The target is a bacterial 2-iminobutanoate/2-iminopropanoate deaminase: MKKVLIEQEPIGHYTPGMISNGNLYISGQTSVDPATGKPAIGGIHAETFMALQKMEVVLQASGLTKEAVVMCRVYITSADLWADVNEAYAQFFGSHKPARAIIPIKELSHGCLIELEAIAELKG

The starting design is an 86-residue minibinder: MDSSLLRKLEELKNSKVRIDEENNTVSFRSEDGELVLRFEKDSAKIYTYKDKRYVFARVDNYLIMLIVDKDGRLIEIAAALMVRRR

The site is mostly helical. One target helix presents H45, A46, F49, M50, Q53, K54, E56, V57 and Q60, a hydrophobic patch with polar and charged groups at either end. A second helical stretch adds D84, E87, Q91 and F92, and loops at I6 to Q8, V32 to T36 and A40 to G42 complete the surface. The binder meets it mainly with strands 4 to 7 and its C-terminal tail.

All structures and binding outcomes here are predictions, with no experiment behind them. Each mutant is built on the best design so far, the baseline, and compared with it.

## Mutant 1: F56Y

The binder's F56, on strand 5, rests against target F49, M50 and Q53, and this swap adds a hydroxyl to its ring. After F56Y, the binder is predicted to show a large loss in affinity relative to the baseline. The mutant has no reliable bound pose, so there are no new contacts to inspect. Probably the hydroxyl finds either too little room or no hydrogen-bond partner in this largely nonpolar spot. F56 stays.

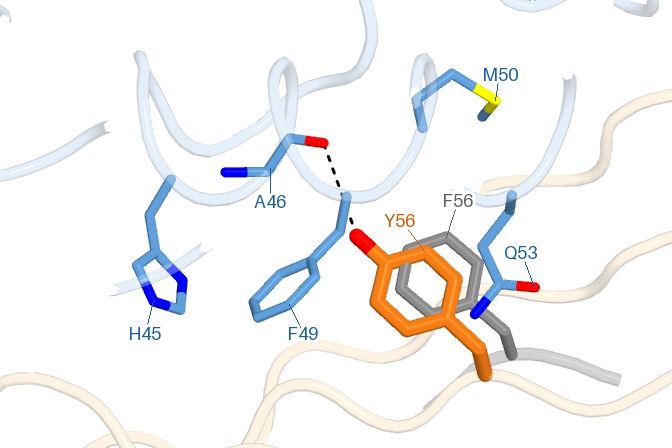
F56Y beside target H45, A46, F49, M50 and Q53, with the old side chain in gray, the new one in orange and target residues in blue. These views use one predicted model apiece and draw its polar contacts as dashes; only those that persist from model to model count as bonds in the text.

## Mutant 2: Y47R and R58D

On strand 4, the binder's Y47 lies against target F49, Q53, Q91 and F92 and hydrogen-bonds to Q53. Its R58, on strand 5, hydrogen-bonds to target Q60. The thing to know about Y47R with R58D is that the pair greatly weakens the predicted interaction. No convincing complex emerges. Replacing a well-packed ring with a charge looks costly, but the charge reversal at 58 may contribute too. Neither swap is kept.

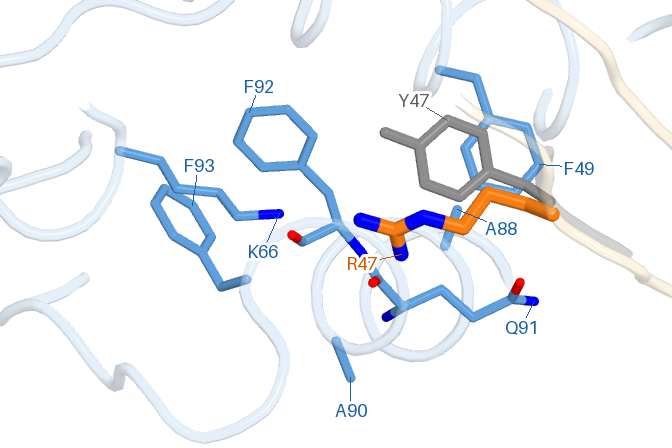
Y47R, with the mutant laid onto the earlier design's pose, near target F49, Q91 and F92.

## Mutant 3: R85I

R85, in the binder's tail, has no lasting contact with the target. Following R85I, predicted binding is essentially unaltered. The isoleucine settles against target L5 and I6, and binder V83 now touches target E7, but the salt bridge from binder R84 to E7 goes. The gains and the loss may simply cancel, and the baseline stands.

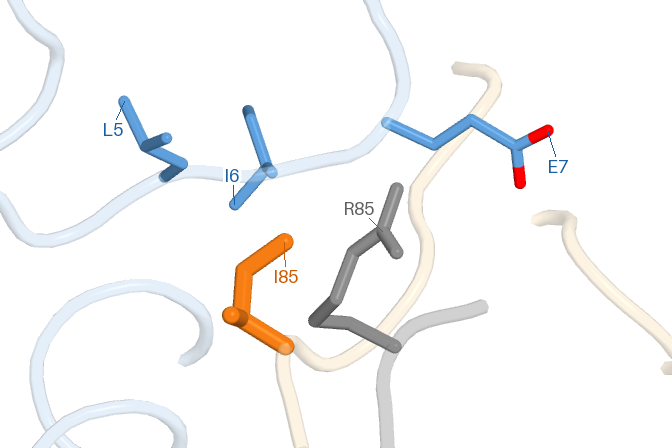
R85I alongside target L5, I6 and E7.

## Mutant 4: Y47Q

Here the binder's Y47 changes alone, giving up the ring that spans target F49, Q53, Q91 and F92. Y47Q, applied to this binder, yields what is predicted to be a far looser binder. It cannot be placed on the target with any certainty. Glutamine can still make hydrogen bonds, so the likely deficit is the broad aromatic surface that suits the two target phenylalanines. The tyrosine stays.

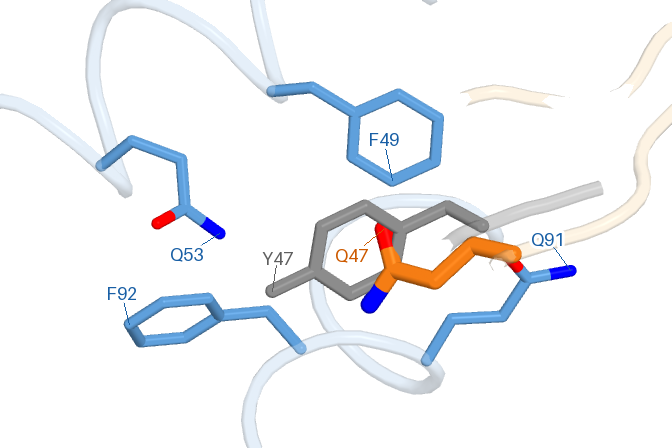
Y47Q among target F49, Q53, Q91 and F92.

## Mutant 5: Y54N

The binder's Y54, on strand 5, covers target H45, A46 and F49. With Y54N, the design likely ranks far below the baseline in predicted binding. Again there is no trustworthy pose. A short, polar asparagine presumably cannot cover the small alanine and the rings around it as tyrosine does. Y54 is retained.

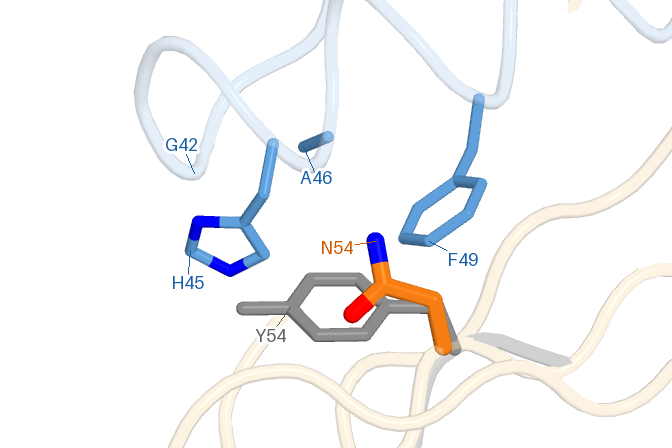
Y54N near target G42, H45, A46 and F49.

## Mutant 6: Y49S

On strand 4, the binder's Y49 leans on target H45 and hydrogen-bonds to target D84. There is reason to expect that Y49S makes binding neither stronger nor weaker. Serine still touches H45, and it trades the bond to D84 for hydrogen bonds to target H45 and E87. This polar end of the site seems to offer alternative partners, making the large ring dispensable. With no advantage, the swap is not carried forward.

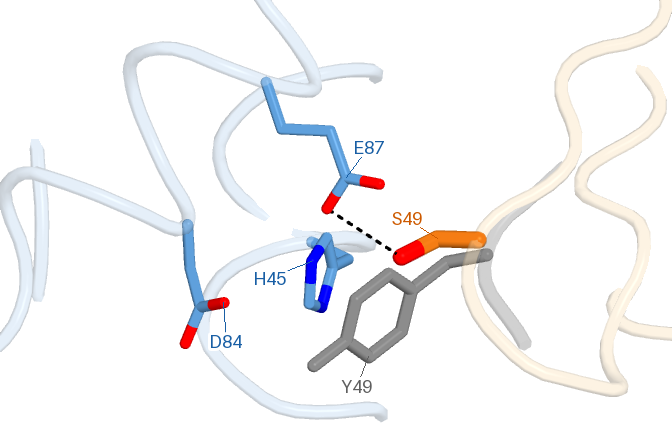
Y49S with target H45, D84 and E87.

## Mutant 7: L6F and K45N

The binder's L6, in helix 1, makes no consistent target contact, while its K45, on strand 4, lies along target Q53. After L6F and K45N, the binder is predicted to lose affinity relative to the baseline. The phenylalanine only grazes target T36, the asparagine hardly reaches target Q53 and E56, and binder R84 loses its salt bridge to target E7. Shortening residue 45 may cost useful packing, though neither swap is tested alone. Both are dropped.

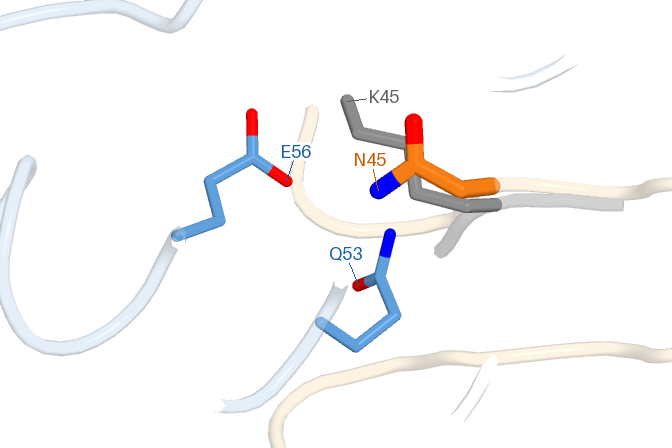
K45N opposite target Q53 and E56.

## Mutant 8: F56M and E76P

The binder's F56 sits on target F49, M50 and Q53, and its E76, on strand 7, touches target I41. The thing to know about F56M with E76P is that they severely weaken the modelled interaction. No dependable pose remains. Methionine is hydrophobic but lacks a flat ring, and proline removes a backbone NH and tends to distort a strand. Either could be responsible, and neither is kept.

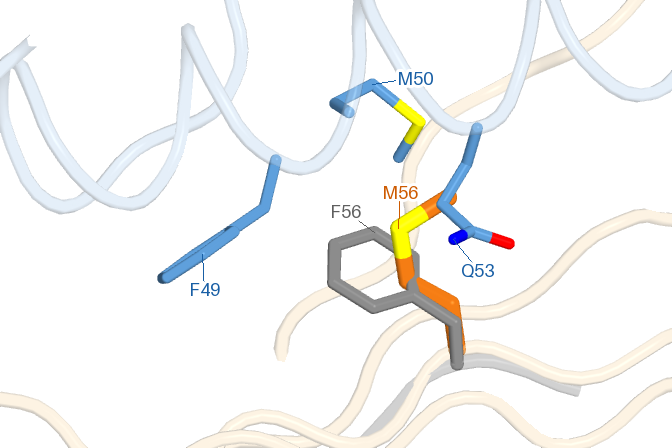
F56M, with the mutant superimposed on the earlier design's pose, beside target F49, M50 and Q53.

## Mutant 9: Y49R

Arginine now replaces the binder's Y49, the partner of target H45 and D84. Following Y49R, predicted binding is reduced. The arginine lies against target H45 and E87 and forms a salt bridge with E87. Elsewhere, hydrogen bonds appear from binder N61 to target E7, from the backbone of binder A79 to target D33, and between the backbones of binder M82 and target Q8. These look favorable and do not explain the loss. The baseline is unchanged.

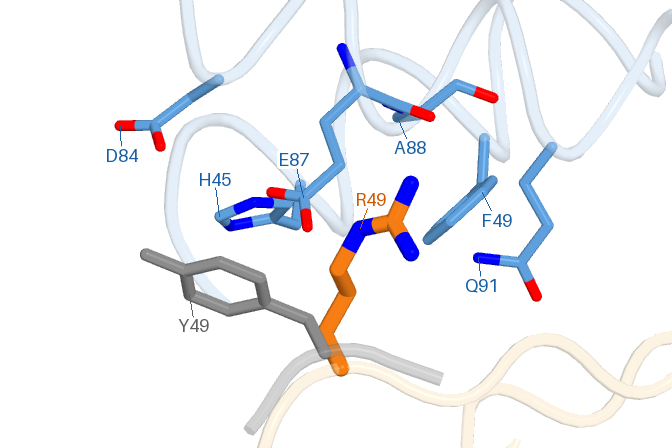
Y49R near target H45, D84 and E87.

## Mutant 10: A79S

The binder's A79, on strand 7, just brushes target D33. A79S, applied to this binder, yields a tighter predicted binder. The new hydroxyl hydrogen-bonds to D33, which plausibly explains the gain, since it gives a nearby carboxylate a donor for very little added bulk. The salt bridge from binder R84 to target E7 disappears, so it is apparently not essential. This mutant becomes the baseline.

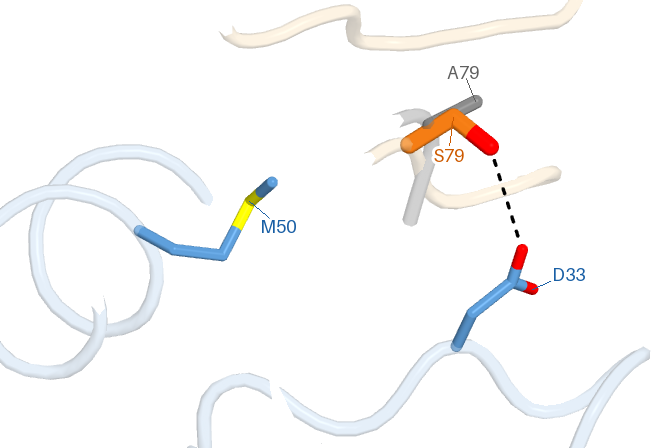
A79S with target D33 and M50.

## Mutant 11: S3Y and Y49H

S3, in the binder's N-terminal loop, has no regular partner on the target. In this baseline, binder Y49 touches target H45 and E87 and hydrogen-bonds to D84. With S3Y and Y49H, the design likely ranks above the baseline in predicted binding.

The new tyrosine lies on target P34 and A35, the histidine both touches and hydrogen-bonds to target H45, and binder S79 adds a backbone hydrogen bond to target D33. Aromatic rings sit well on proline, and histidine suits a polar edge, but the credit cannot be divided between them. Both swaps join the baseline.

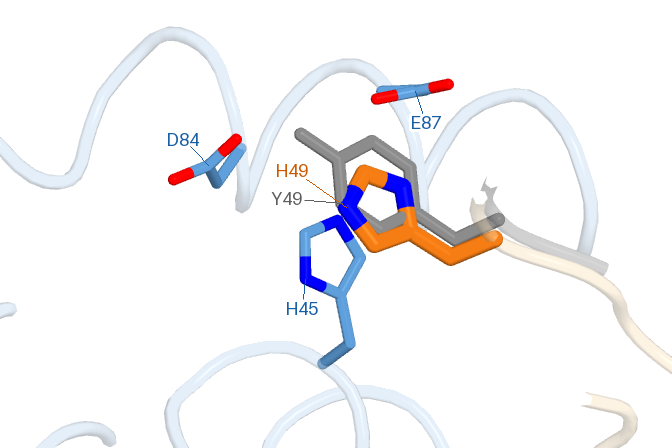
Y49H beside target H45, D84 and E87.

## Mutant 12: Y47I

The binder's Y47, still against target F49, Q53, Q91 and F92, becomes a branched aliphatic residue. There is reason to expect that Y47I makes binding much weaker. Isoleucine keeps F49 and Q91 but loses F92 and Q53, including the hydrogen bond.

The effects spread. Binder K45 gains a salt bridge to target E56, and binder H49 meets target F49 while switching its hydrogen bond from target H45 to E87. Binder M65 and M82 come away from target A46 and V57, respectively. Hydrophobicity alone seems insufficient at 47, where tyrosine's reach, flat face and hydroxyl may all help. The swap is discarded.

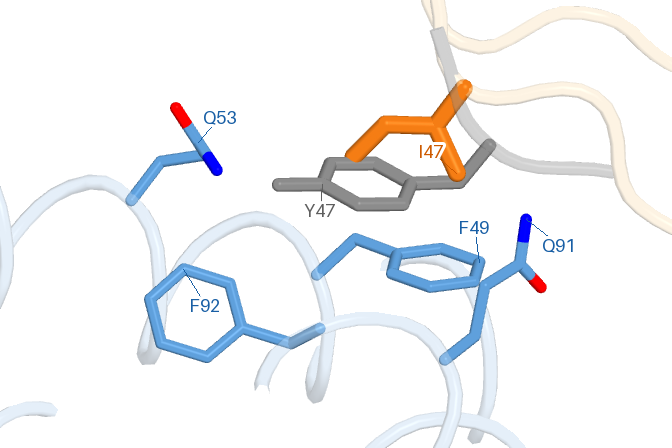
Y47I among target F49, Q53, Q91 and F92.

## Mutant 13: F56Y

The swap at binder F56, over target F49, M50 and Q53, recurs on a baseline carrying S3Y, Y49H and A79S. After F56Y, the binder is again predicted to suffer a large loss in affinity, and it has no well-defined pose. The gains elsewhere apparently cannot offset a hydroxyl in the middle of the interface. F56 remains.

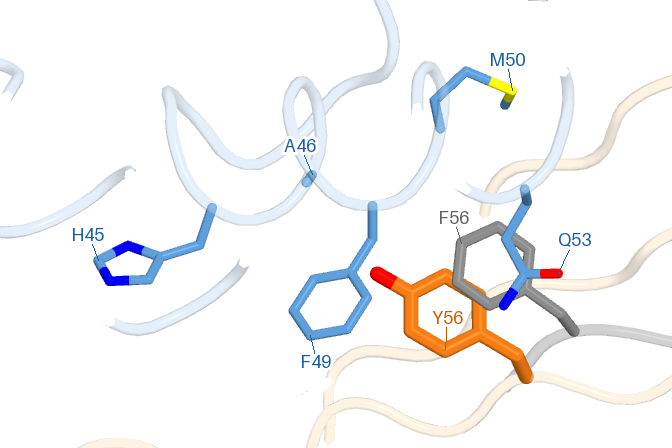
F56Y with target H45, A46, F49, M50 and Q53.

## Mutant 14: R58L and A80K

The binder's R58 hydrogen-bonds to target Q60, and its A80, on strand 7, tucks against target K54. The thing to know about R58L with A80K is that they sharply weaken the computed interaction. Leucine finds no stable contact, while the new lysine still touches K54 and brings like charges together. Binder Y3 loses target A35, binder A78 loses target A40, and binder S79 loses its backbone bond to target D33. Repulsion and crowding may displace strand 7, although the swap at 58 could matter too. Neither goes forward.

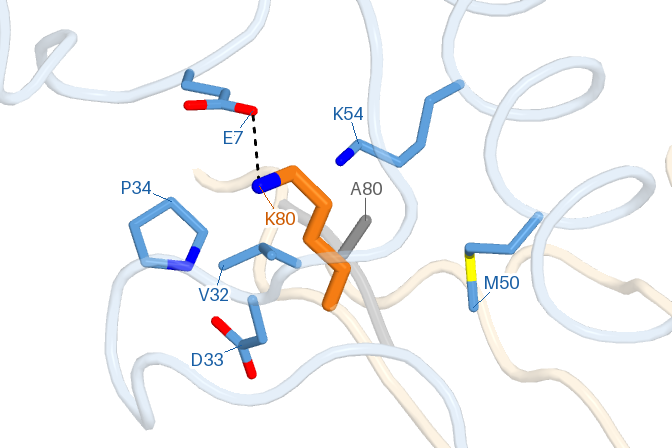
A80K near target D33, M50 and K54.

## Mutant 15: F56A and L63H

The binder's F56 covers target F49, M50 and Q53, and its L63, on strand 6, also meets Q53. Following F56A and L63H, predicted binding is greatly reduced. No credible bound arrangement is found. Alanine would leave a hollow where the ring sits, consistent with the other results at 56, but a more polar residue at 63 may add to the damage. Both are set aside.

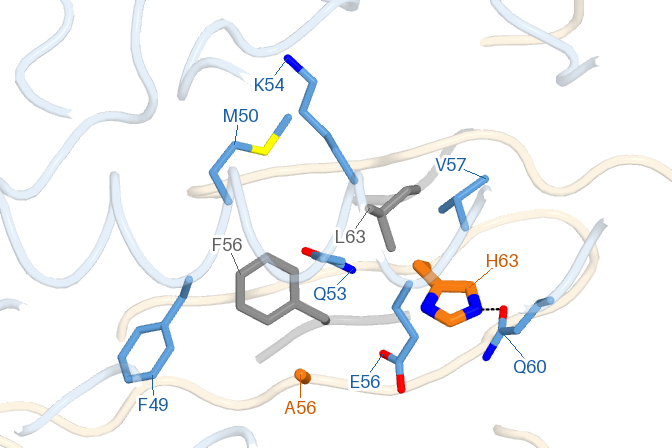
L63H and F56A facing target F49, M50, Q53, K54 and V57.

## Mutant 16: A80R and M82Y

The binder's A80 adjoins target K54. Its M82, in the tail, touches target V57 and shares a backbone-to-backbone hydrogen bond with target E7. A80R and M82Y, applied together, yield a far looser binder in the prediction, with no settled pose. As with A80K, a long positive side chain beside K54 is a suspect, but neither swap at 80 is isolated, and tyrosine may fit poorly at 82. The baseline holds.

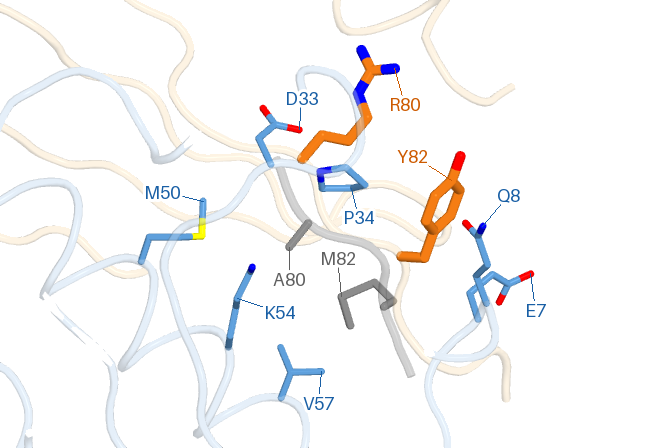
A80R and M82Y, with the mutant laid onto the earlier design's pose, near target E7, Q8, K54 and V57.

## Mutant 17: R58W

The binder's R58, hydrogen-bonded to target Q60, now changes alone. With R58W, the design likely ranks below the baseline in predicted affinity. Tryptophan rests on target V57, but the bond to Q60 is gone and binder A80 parts from target K54. The bulky ring may disturb neighboring packing where a flexible, polar side chain fits more easily. R58 is kept.

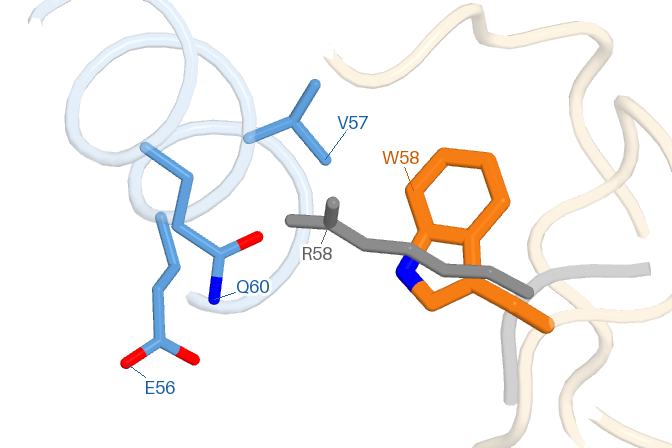
R58W beside target E56, V57 and Q60.

## Mutant 18: E10R and K45R

The binder's E10, in helix 1, has no persistent target contact, and in this baseline its K45 only skims target Q53 and E56. There is reason to expect that E10R with K45R makes binding stronger. Binder R45 lies along Q53 and forms a salt bridge with E56, while binder R10 makes glancing contact with target A35 and T36. The longer reach and guanidinium group at 45 offer the more visible explanation, but a contribution from the charge reversal at 10 cannot be excluded. Both swaps are carried forward.

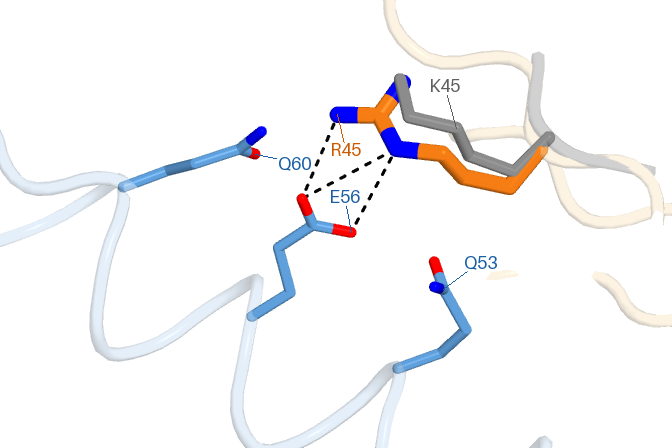
K45R with target Q53, E56 and Q60.

## The resulting design

The best design carries S3Y, E10R, K45R, Y49H and A79S: MDYSLLRKLRELKNSKVRIDEENNTVSFRSEDGELVLRFEKDSARIYTHKDKRYVFARVDNYLIMLIVDKDGRLIEIASALMVRRR

It is predicted to bind far better than the starting design, and its interface is modelled with confidence.

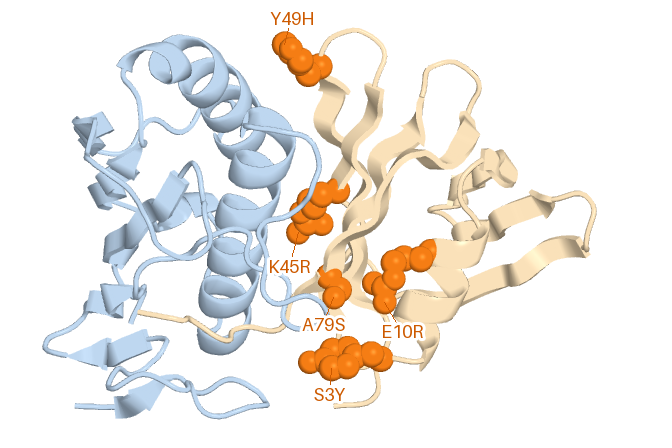
The whole final complex, with the target in pale blue, the binder in pale orange and side chains that differ from the start as orange spheres.

## What this target wants

The predictions favor an aromatic core around target F49, made of binder Y47, Y54 and F56. Position 47 prefers a tyrosine that reaches target F92 and hydrogen-bonds to target Q53. Position 54 appears to need a broad ring, and 56 a phenyl ring without a hydroxyl. Binder L63 and M65 add hydrophobic packing alongside, and the backbone of binder T48 hydrogen-bonds to target Q91.

Around that core, the predictions favor side chains matched to their local partners. The clearest case is a small hydrogen-bond donor, serine, at binder 79 facing target D33. Paired swaps also support arginine at 45 for target E56, tyrosine at 3 over target P34 and A35, and histidine at 49 against target H45. Position 49 tolerates tyrosine or serine as well, but does worse with arginine. Arginine remains the preferred residue at 58, although its bond to target Q60 is not among the final contacts. The tail is more forgiving at 85, and the salt bridge from binder R84 is expendable.

Above all, the predictions argue against shrinking the core aromatics or making them more polar, even by a single hydroxyl. They also disfavor tryptophan at 58 and, on evidence from paired swaps only, proline in strand 7 and a long positive side chain at binder 80, where a small alanine fits against target K54.